Mutating a minibinder against a Bacillales tyrosine-protein phosphatase

The target is a tyrosine-protein phosphatase from Bacillales.

Target sequence: MIDIHTHIIPDADDGPTDLKTAVDMLKQAEKEGITHLISTSHVCHPQFHVSKEAVEDGLGKLRAAAKEESLQIELSSGHEIRLCDDLVDRLKRGEFWTLAESQYLLLELPSQSIPNYTVGVIQGLMNHKITPIIAHPERNKAIVEKPERLLRLVNHGALSQVTAGAVNGSFGSTIKEAALRLIDAKLVHFYGSDAHNTEKRKFYFDAGLTYLEKRGRADFVDIALENNARVIEKRDAIVLEPEVLEKKKKWFIFG

Starting binder sequence: MIFKIKMGKNFRKNVKSVLEEMIEVLKSKKLSDEELKKYSEYVLDIFDMVSFNSDLKDFGDVKELIIEAIELLKKHGVENERFEEVLKKLKN

This is the structural model for those sequences.
Amino acid sequence: MIDIHTHIIPDADDGPTDLKTAVDMLKQAEKEGITHLISTSHVCHPQFHVSKEAVEDGLGKLRAAAKEESLQIELSSGHEIRLCDDLVDRLKRGEFWTLAESQYLLLELPSQSIPNYTVGVIQGLMNHKITPIIAHPERNKAIVEKPERLLRLVNHGALSQVTAGAVNGSFGSTIKEAALRLIDAKLVHFYGSDAHNTEKRKFYFDAGLTYLEKRGRADFVDIALENNARVIEKRDAIVLEPEVLEKKKKWFIFG
Amino acid sequence: MIFKIKMGKNFRKNVKSVLEEMIEVLKSKKLSDEELKKYSEYVLDIFDMVSFNSDLKDFGDVKELIIEAIELLKKHGVENERFEEVLKKLKN
């Protein structure tokens, strides 16, 4: 299985603090059945700006350490890019990694809102043959309040990625409820761990998939894992018709 | 505005530095409504990020800095439902 959203570069952002912890994360991922990780360190972020060069250097160290530990897991470059109004220009200057050098770009919204320029950035990316994937929409207050706000972004060509720990309830019931609601509305296309360490922000990758399968969402699991593989294969994602306009099953998702 | 920090080796130090800079700016009386909204979103983003990485008891100096930033934003007349939720968690 492929994980498209991880913070594995040691001593770079809010991910692992050292190489040993980063290698322990790779061991955990391999045990959970992950065969390929995409590194997505924060960039263009208020607290963190991990350069492309720092990602490349960190991946070099990790690959060497993984080889010494006889790990088989593959690693690819990428960024989790905090939305900014000049994002398209900065991408054109070569400041950011796309996911595994594909057409897919992992885009993080601020937690409280969807800035008014967001659609303009999405359109600019699409004009350059880059498809933005909205990271963890279940953690955006504006989207959780009104899922139609995510539908608007999807209608302009964005896709989205749900977090494993959100789905299995590790980040609380409010975020879990939001994640499941967005999945059922067909507004989520990818699945990722957003792993940062081996403790509070561990992978939860297998646990989240198991939860979804047991709760009648095996079709989403199949589509999301296929779409994750398509990032590596540089193929168009599977997109189902959204169902957000139906509000009548909101509480049934949890009951 | 310059809250972007070069890649840091200590997550707590980076967050602390950003918060200290924000607090210094918030003590200025020449902030627009747009700037105040932006700082409100930033302090809540910081709280969310630190909370995902640490238990509240382990915030150390970051806890007091978040409280101070929120109180300064309230002094500027900013109203945000999440401010009271965050303050309650940090003060208890």

Every statement about binding here comes from a prediction of the interface, so structures and outcomes alike are computed rather than measured.

The first mutant combines M7E and D45E. In the starting binder, loop residue M7 rests against the target's A12 and A54, while D45, in helix 2, forms a salt bridge with target R82 and hydrogen bonds to S111. The pair is expected to reduce affinity, and the starting design remains the running best. The prediction cannot place this mutant reliably. A charge where methionine met two alanines may be unfavorable, but the effects of the two mutations cannot be separated.

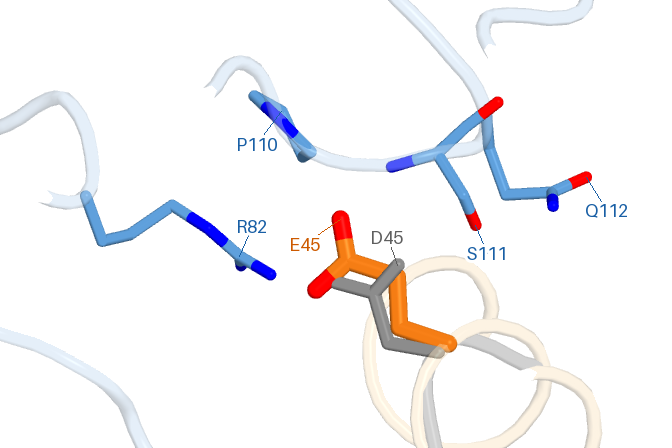
D45E overlaid on the earlier design's pose near target R82, P110, S111 and Q112, with the old side chain in gray, the new one in orange and target residues in blue. Only one of the repeated predictions is pictured each time, with dashes for its possible hydrogen bonds; the text follows the consensus of the predictions, so the two can differ.

E41Q and D55W each remove an acid from the binder. E41, in helix 2, lies against target Q112 and hydrogen bonds to S113, and loop residue D55 pairs with target K200. This mutant comes out behind in the prediction and is set aside. Its position on the target is uncertain. Glutamine can still hydrogen bond, whereas tryptophan cannot form a salt bridge, so losing the pairing with K200 is a plausible cause.

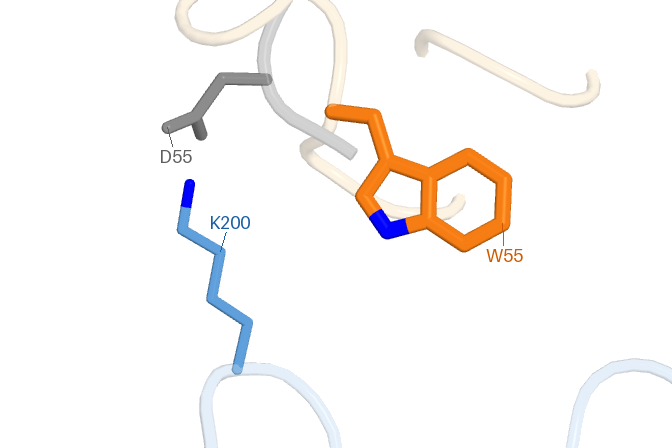
D55W, shown with target K200.

The next mutant carries F52M and S54A. The binder's F52, in helix 2, sits among target R139, F171, I175 and R201, and the backbone of S54, in the loop beyond, hydrogen bonds to target K200. Predicted affinity increases, making this the running best. M52 keeps R139, F171 and R201 but no longer reaches I175, A54 only grazes K200, and the binder's I46 leaves target Q47. These losses do not explain the gain, although a flexible methionine may fit more easily than a rigid ring between the target's arginines and phenylalanine.

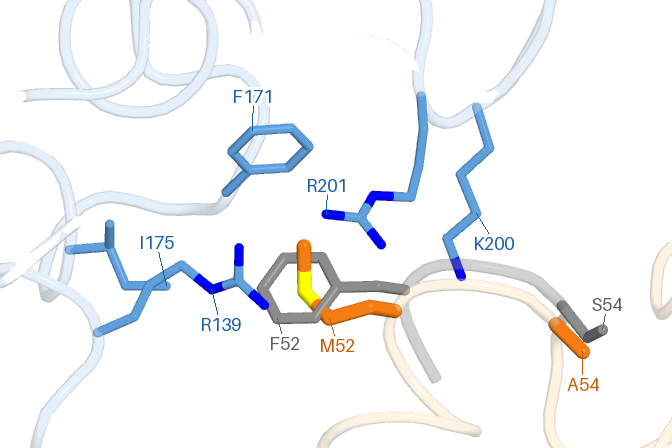
F52M and S54A, with target R139, F171, I175, K200 and R201.

M1L, N14S and D45E are tried together. The binder's M1 has no lasting contact with the target, loop residue N14 hydrogen bonds to the backbone of target Q47, and D45 still engages target R82 and S111. Predicted affinity decreases sharply, so none of them is kept. No dependable binding arrangement emerges. Serine may be too short to make the asparagine's hydrogen bond, but D45E has again appeared only in company, leaving its role open.

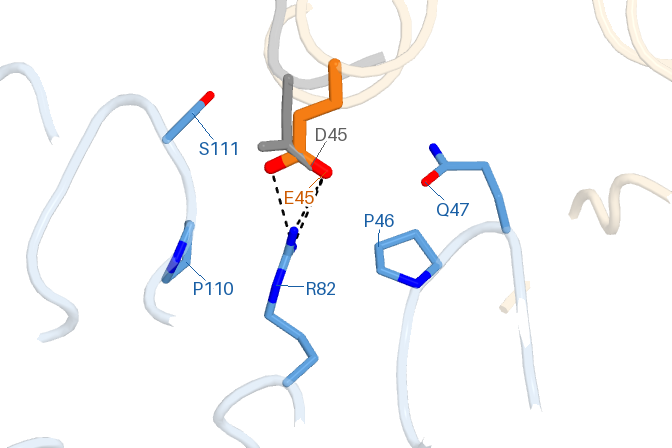
D45E, with target P46, Q47, R82, P110 and S111.

V15Y and A54M enlarge two small binder residues. V15, in helix 1, only brushes target Q47, and A54 is similarly marginal at target K200. The combination is expected to enhance affinity greatly and becomes the running best. Y15 now lies against Q47, and the backbone of M54 hydrogen bonds to K200. The binder also shifts. Its I5 gains contact with target C44 and a backbone hydrogen bond to R90, and its M7 meets target H49. In exchange, binder F11 and N53 leave target D14, and binder N14 loses its bond to Q47. The tyrosine ring probably offers the glutamine a broader surface than valine does, though the gain may owe as much to M54 or to the repositioning.

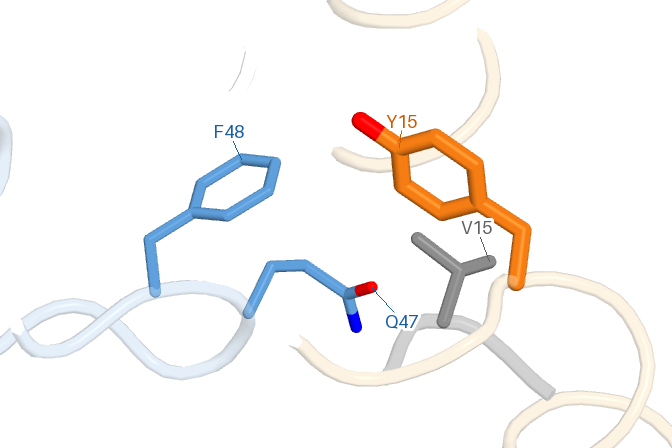
V15Y, with target Q47 and F48.

K37Q, E41G and D45E all fall in the binder's helix 2. K37 makes no steady contact, E41 touches target Q112 and hydrogen bonds to S113, and D45 binds target R82 and S111. The mutant comes out ahead in the prediction, and all three mutations are carried forward. Q37 stays clear of the target, and G41 barely reaches S111 and Q112. E45 preserves the R82 salt bridge, lies against S111 and hydrogen bonds to its backbone. Elsewhere, binder F3 meets target P46, and binder K13 and V18 engage Q47, while binder D48 lets go of S111 and M49 of H45. Glutamate is evidently acceptable at position 45 here, despite its presence in two earlier losses. Its extra length may suit the shifted binder or the room left by G41, but no mutation can be credited alone.

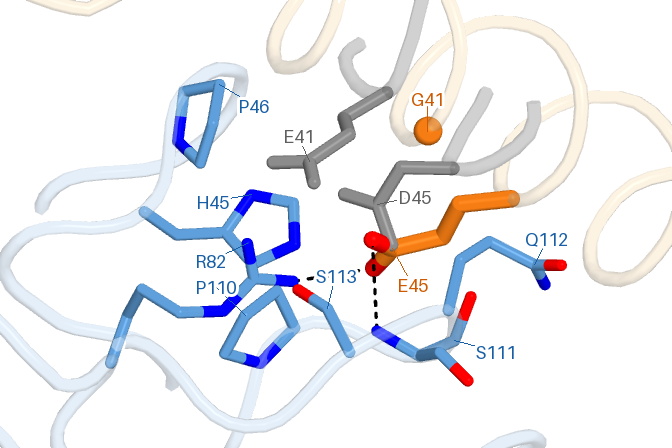
D45E and E41G, with target H45, P46, R82, P110, S111, Q112 and S113.

R12K and K13R exchange neighboring basic residues in the binder's loop before helix 1. R12 forms a salt bridge with target D11 and touches D13 and F48, while K13 hydrogen bonds to target Q47 through its backbone. Predicted affinity is essentially unchanged, and the running best stands. K12 retains the salt bridge and the contacts with D13 and F48. R13 keeps the backbone bonds and also leans on Q47, and binder E45 adds a hydrogen bond to target S111. The swap is probably neutral because position 12 stays positive and position 13 works mainly through its backbone.

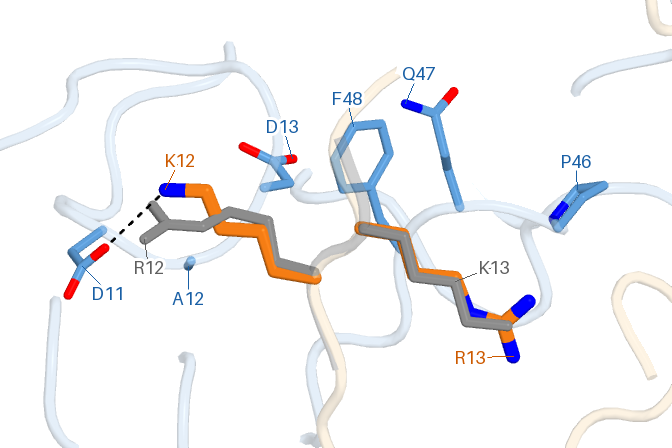
R12K and K13R, with target D11, A12, D13, P46, Q47 and F48.

Next come N10H and E45M. The binder's loop residue N10 hydrogen bonds to both the side chain and backbone of target S51, and E45 bridges to target R82 while contacting S111. This mutant falls far behind in the prediction and is dropped. There is no trustworthy pose from which to read new contacts. Methionine has roughly glutamate's length but no charge to offer the arginine, and histidine may not reproduce the asparagine's bonding geometry. Either could account for the loss.

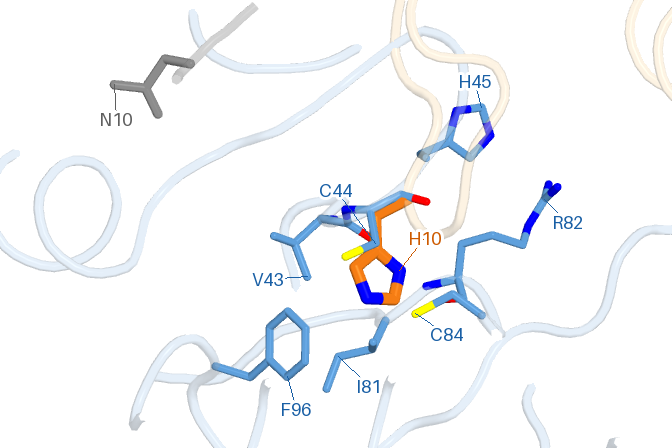
N10H overlaid on the earlier design's pose, with target V43, C44, H45, I81, R82, C84 and F96.

Another mutant pairs E45Y with E81R. The binder's E45 is the partner of target R82 and S111, whereas its E81, in a loop, has no persistent contact. The change is expected to reduce affinity substantially, leaving the running best in place. The binder's placement becomes unreliable. Replacing the salt-bridging acid with a bulky neutral ring is the likelier cause, although E81R also puts a positive charge next to the binder's own R82, which already lies near target K141.

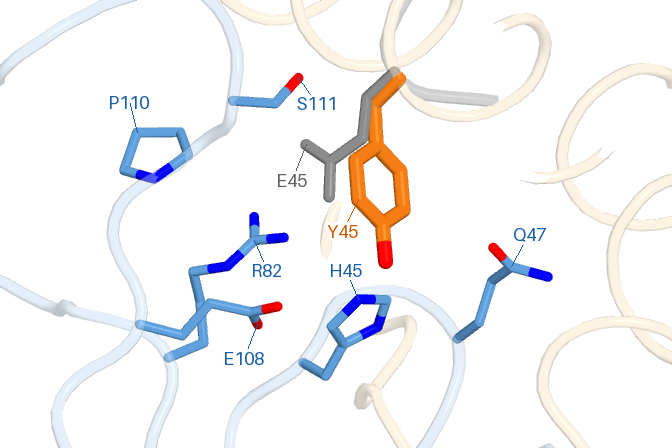
E45Y overlaid on the earlier design's pose, with target H45, Q47, R82, E108, P110 and S111.

I5V, Y15T and V18F alter the binder's N-terminal loop and helix 1. I5 nestles against target C44, H45 and H49, with a backbone hydrogen bond to R90, and Y15 and V18 both rest on target Q47. Predicted affinity decreases, and the mutations are not retained. In a shifted pose, V5 only skims target P46, T15 hydrogen bonds to Q47, and F18 covers P46 and Q47. Binder F11 and N14 recover their earlier contacts with target D14 and Q47. However, binder F3 leaves P46, M7 leaves E95, and N10 loses its bond to the S51 backbone. The smaller residues at 5 and 15 may give up more packing than the new contacts repay.

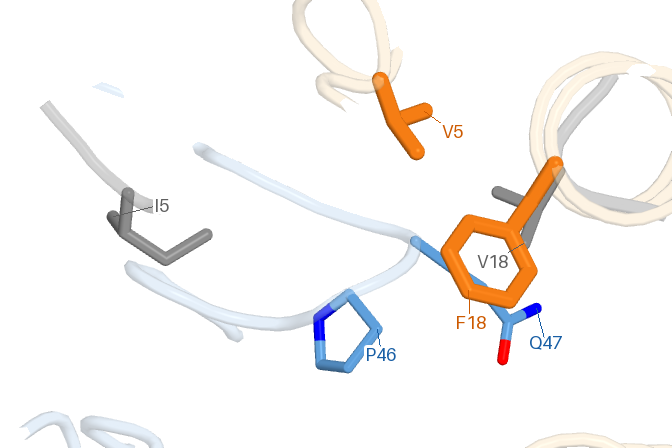
I5V and V18F with target P46 and Q47, the old binder overlaid on the new pose.

I2L is then combined with Y42S. The binder's I2 makes only glancing contact with target P46, while Y42, in helix 2, spreads across target H45, P46 and Q47 and hydrogen bonds to Q47. A large decrease in predicted affinity follows, so the running best is unchanged. Neither L2 nor S42 holds a steady contact, and the binder moves. Its Y15, M49 and S51 pick up target F48, H45 and K200, respectively, but its F3 loses P46 and its I5 loses C44 and R90. Since I2 touched so little, the missing tyrosine is the more probable cause: serine keeps a hydroxyl but lacks both the reach and the ring.

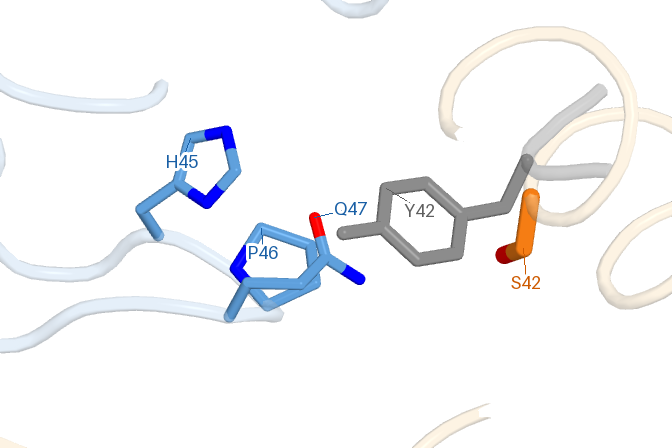
Y42S, with target H45, P46 and Q47.

F11E, N53Y and E81R make up the next mutant. The binder's loop residue F11 packs against target Q47, F48 and H49 and forms a backbone-to-backbone hydrogen bond with H49. N53, in helix 2, lightly touches target N197, K200 and R201, and E81 has no stable partner. The prediction puts this mutant far behind, and it is discarded. It yields no convincing pose. Glutamate is probably a poor substitute for a ring on this partly aromatic patch, especially with target D11 and D13 nearby, though N53Y and E81R may contribute.

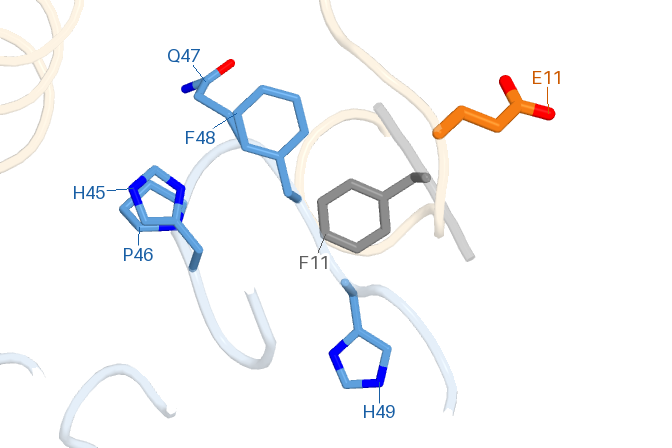
F11E, with target H45, P46, Q47, F48 and H49.

I2V and M52K are tested as a pair. The binder's I2 is barely in contact with target P46, and M52 is tucked against target R139, F171 and R201. Together they are expected to reduce affinity markedly, and neither is adopted. The prediction does not settle on a credible complex. Lysine resembles methionine in shape but would bring a positive charge close to two arginines, which makes repulsion a reasonable explanation.

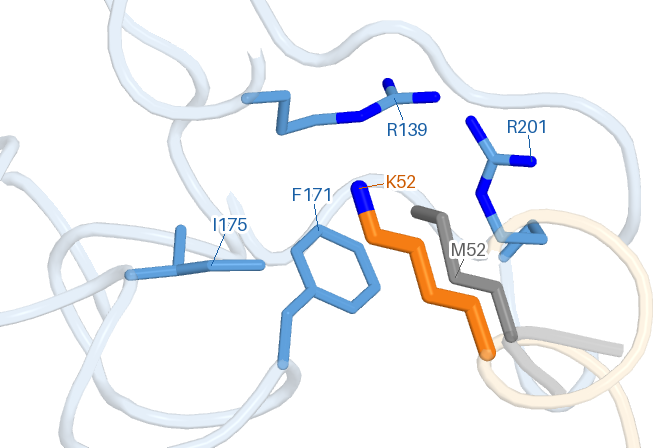
M52K overlaid on the earlier design's pose, with target R139, F171, I175 and R201.

E45L, M52P and D55T change the binder's helix 2 and the loop after it. E45 and D55 form salt bridges with target R82 and K200, respectively, and M52 contacts target R139, F171 and R201. Predicted affinity decreases steeply, and the running best holds. Where this mutant would sit is unclear. Leucine and threonine cannot maintain the salt bridges, and proline may distort the helix while losing methionine's reach, so the cause cannot be narrowed to one mutation.

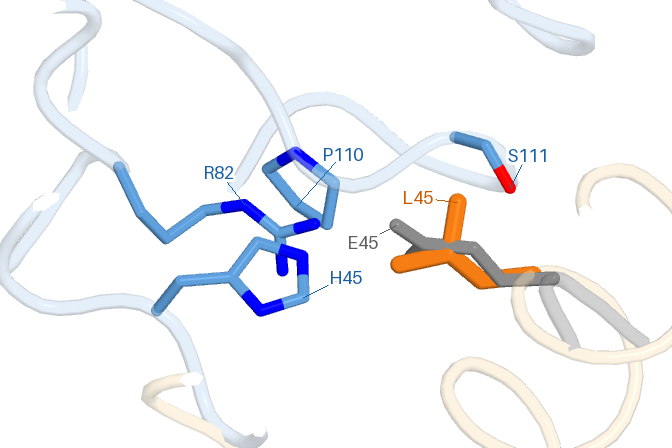
E45L overlaid on the earlier design's pose, with target H45, R82, P110 and S111.

The best design overall is the one produced by adding K37Q, E41G and D45E. It differs from the start by V15Y, K37Q, E41G, D45E, F52M and S54M, has a confidently modelled interface, and comes out far ahead of the starting binder in the prediction.

Final binder sequence: MIFKIKMGKNFRKNYKSVLEEMIEVLKSKKLSDEELQKYSGYVLEIFDMVSMNMDLKDFGDVKELIIEAIELLKKHGVENERFEEVLKKLKN

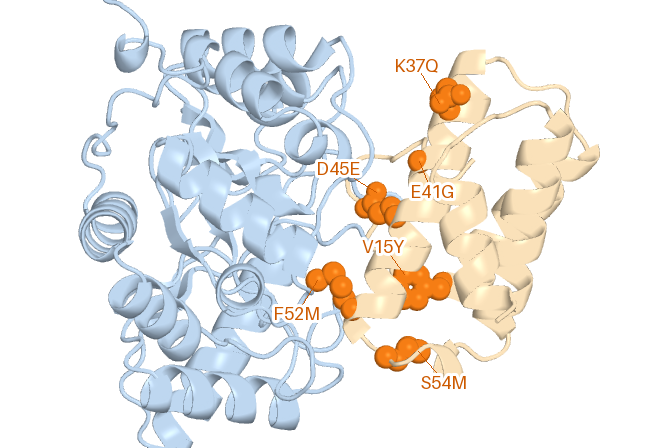
The whole final complex, with the target in pale blue, the binder in pale orange and side chains that differ from the start as orange spheres.

The predictions favor a binder that covers the target's loop from C44 to H49 with substantial hydrophobic and aromatic side chains. Binder I5, F11, Y15 and Y42 do much of this, supported by F3 and V18 and by backbone hydrogen bonds from positions 11 and 13. Beside that patch, the favored designs keep N10 bonded to target S51 and a positive residue at binder position 12 for target D11, where arginine and lysine both appear to serve.

Toward the target's basic residues, the predictions favor an acid at binder position 45 for R82, with glutamate in the best design, and aspartate at 55 for K200. Position 52 suits an uncharged hydrophobic side chain, methionine in the best design, against target R139, F171 and R201. The changes to avoid are neutralizing 45 or 55, placing a positive charge or proline at 52, putting an acid at 11, and shrinking 5, 15 or 42. Because every mutant changes more than one position, these preferences are inferred from combinations, and a mutation that loses in one setting may be acceptable in another, as D45E shows.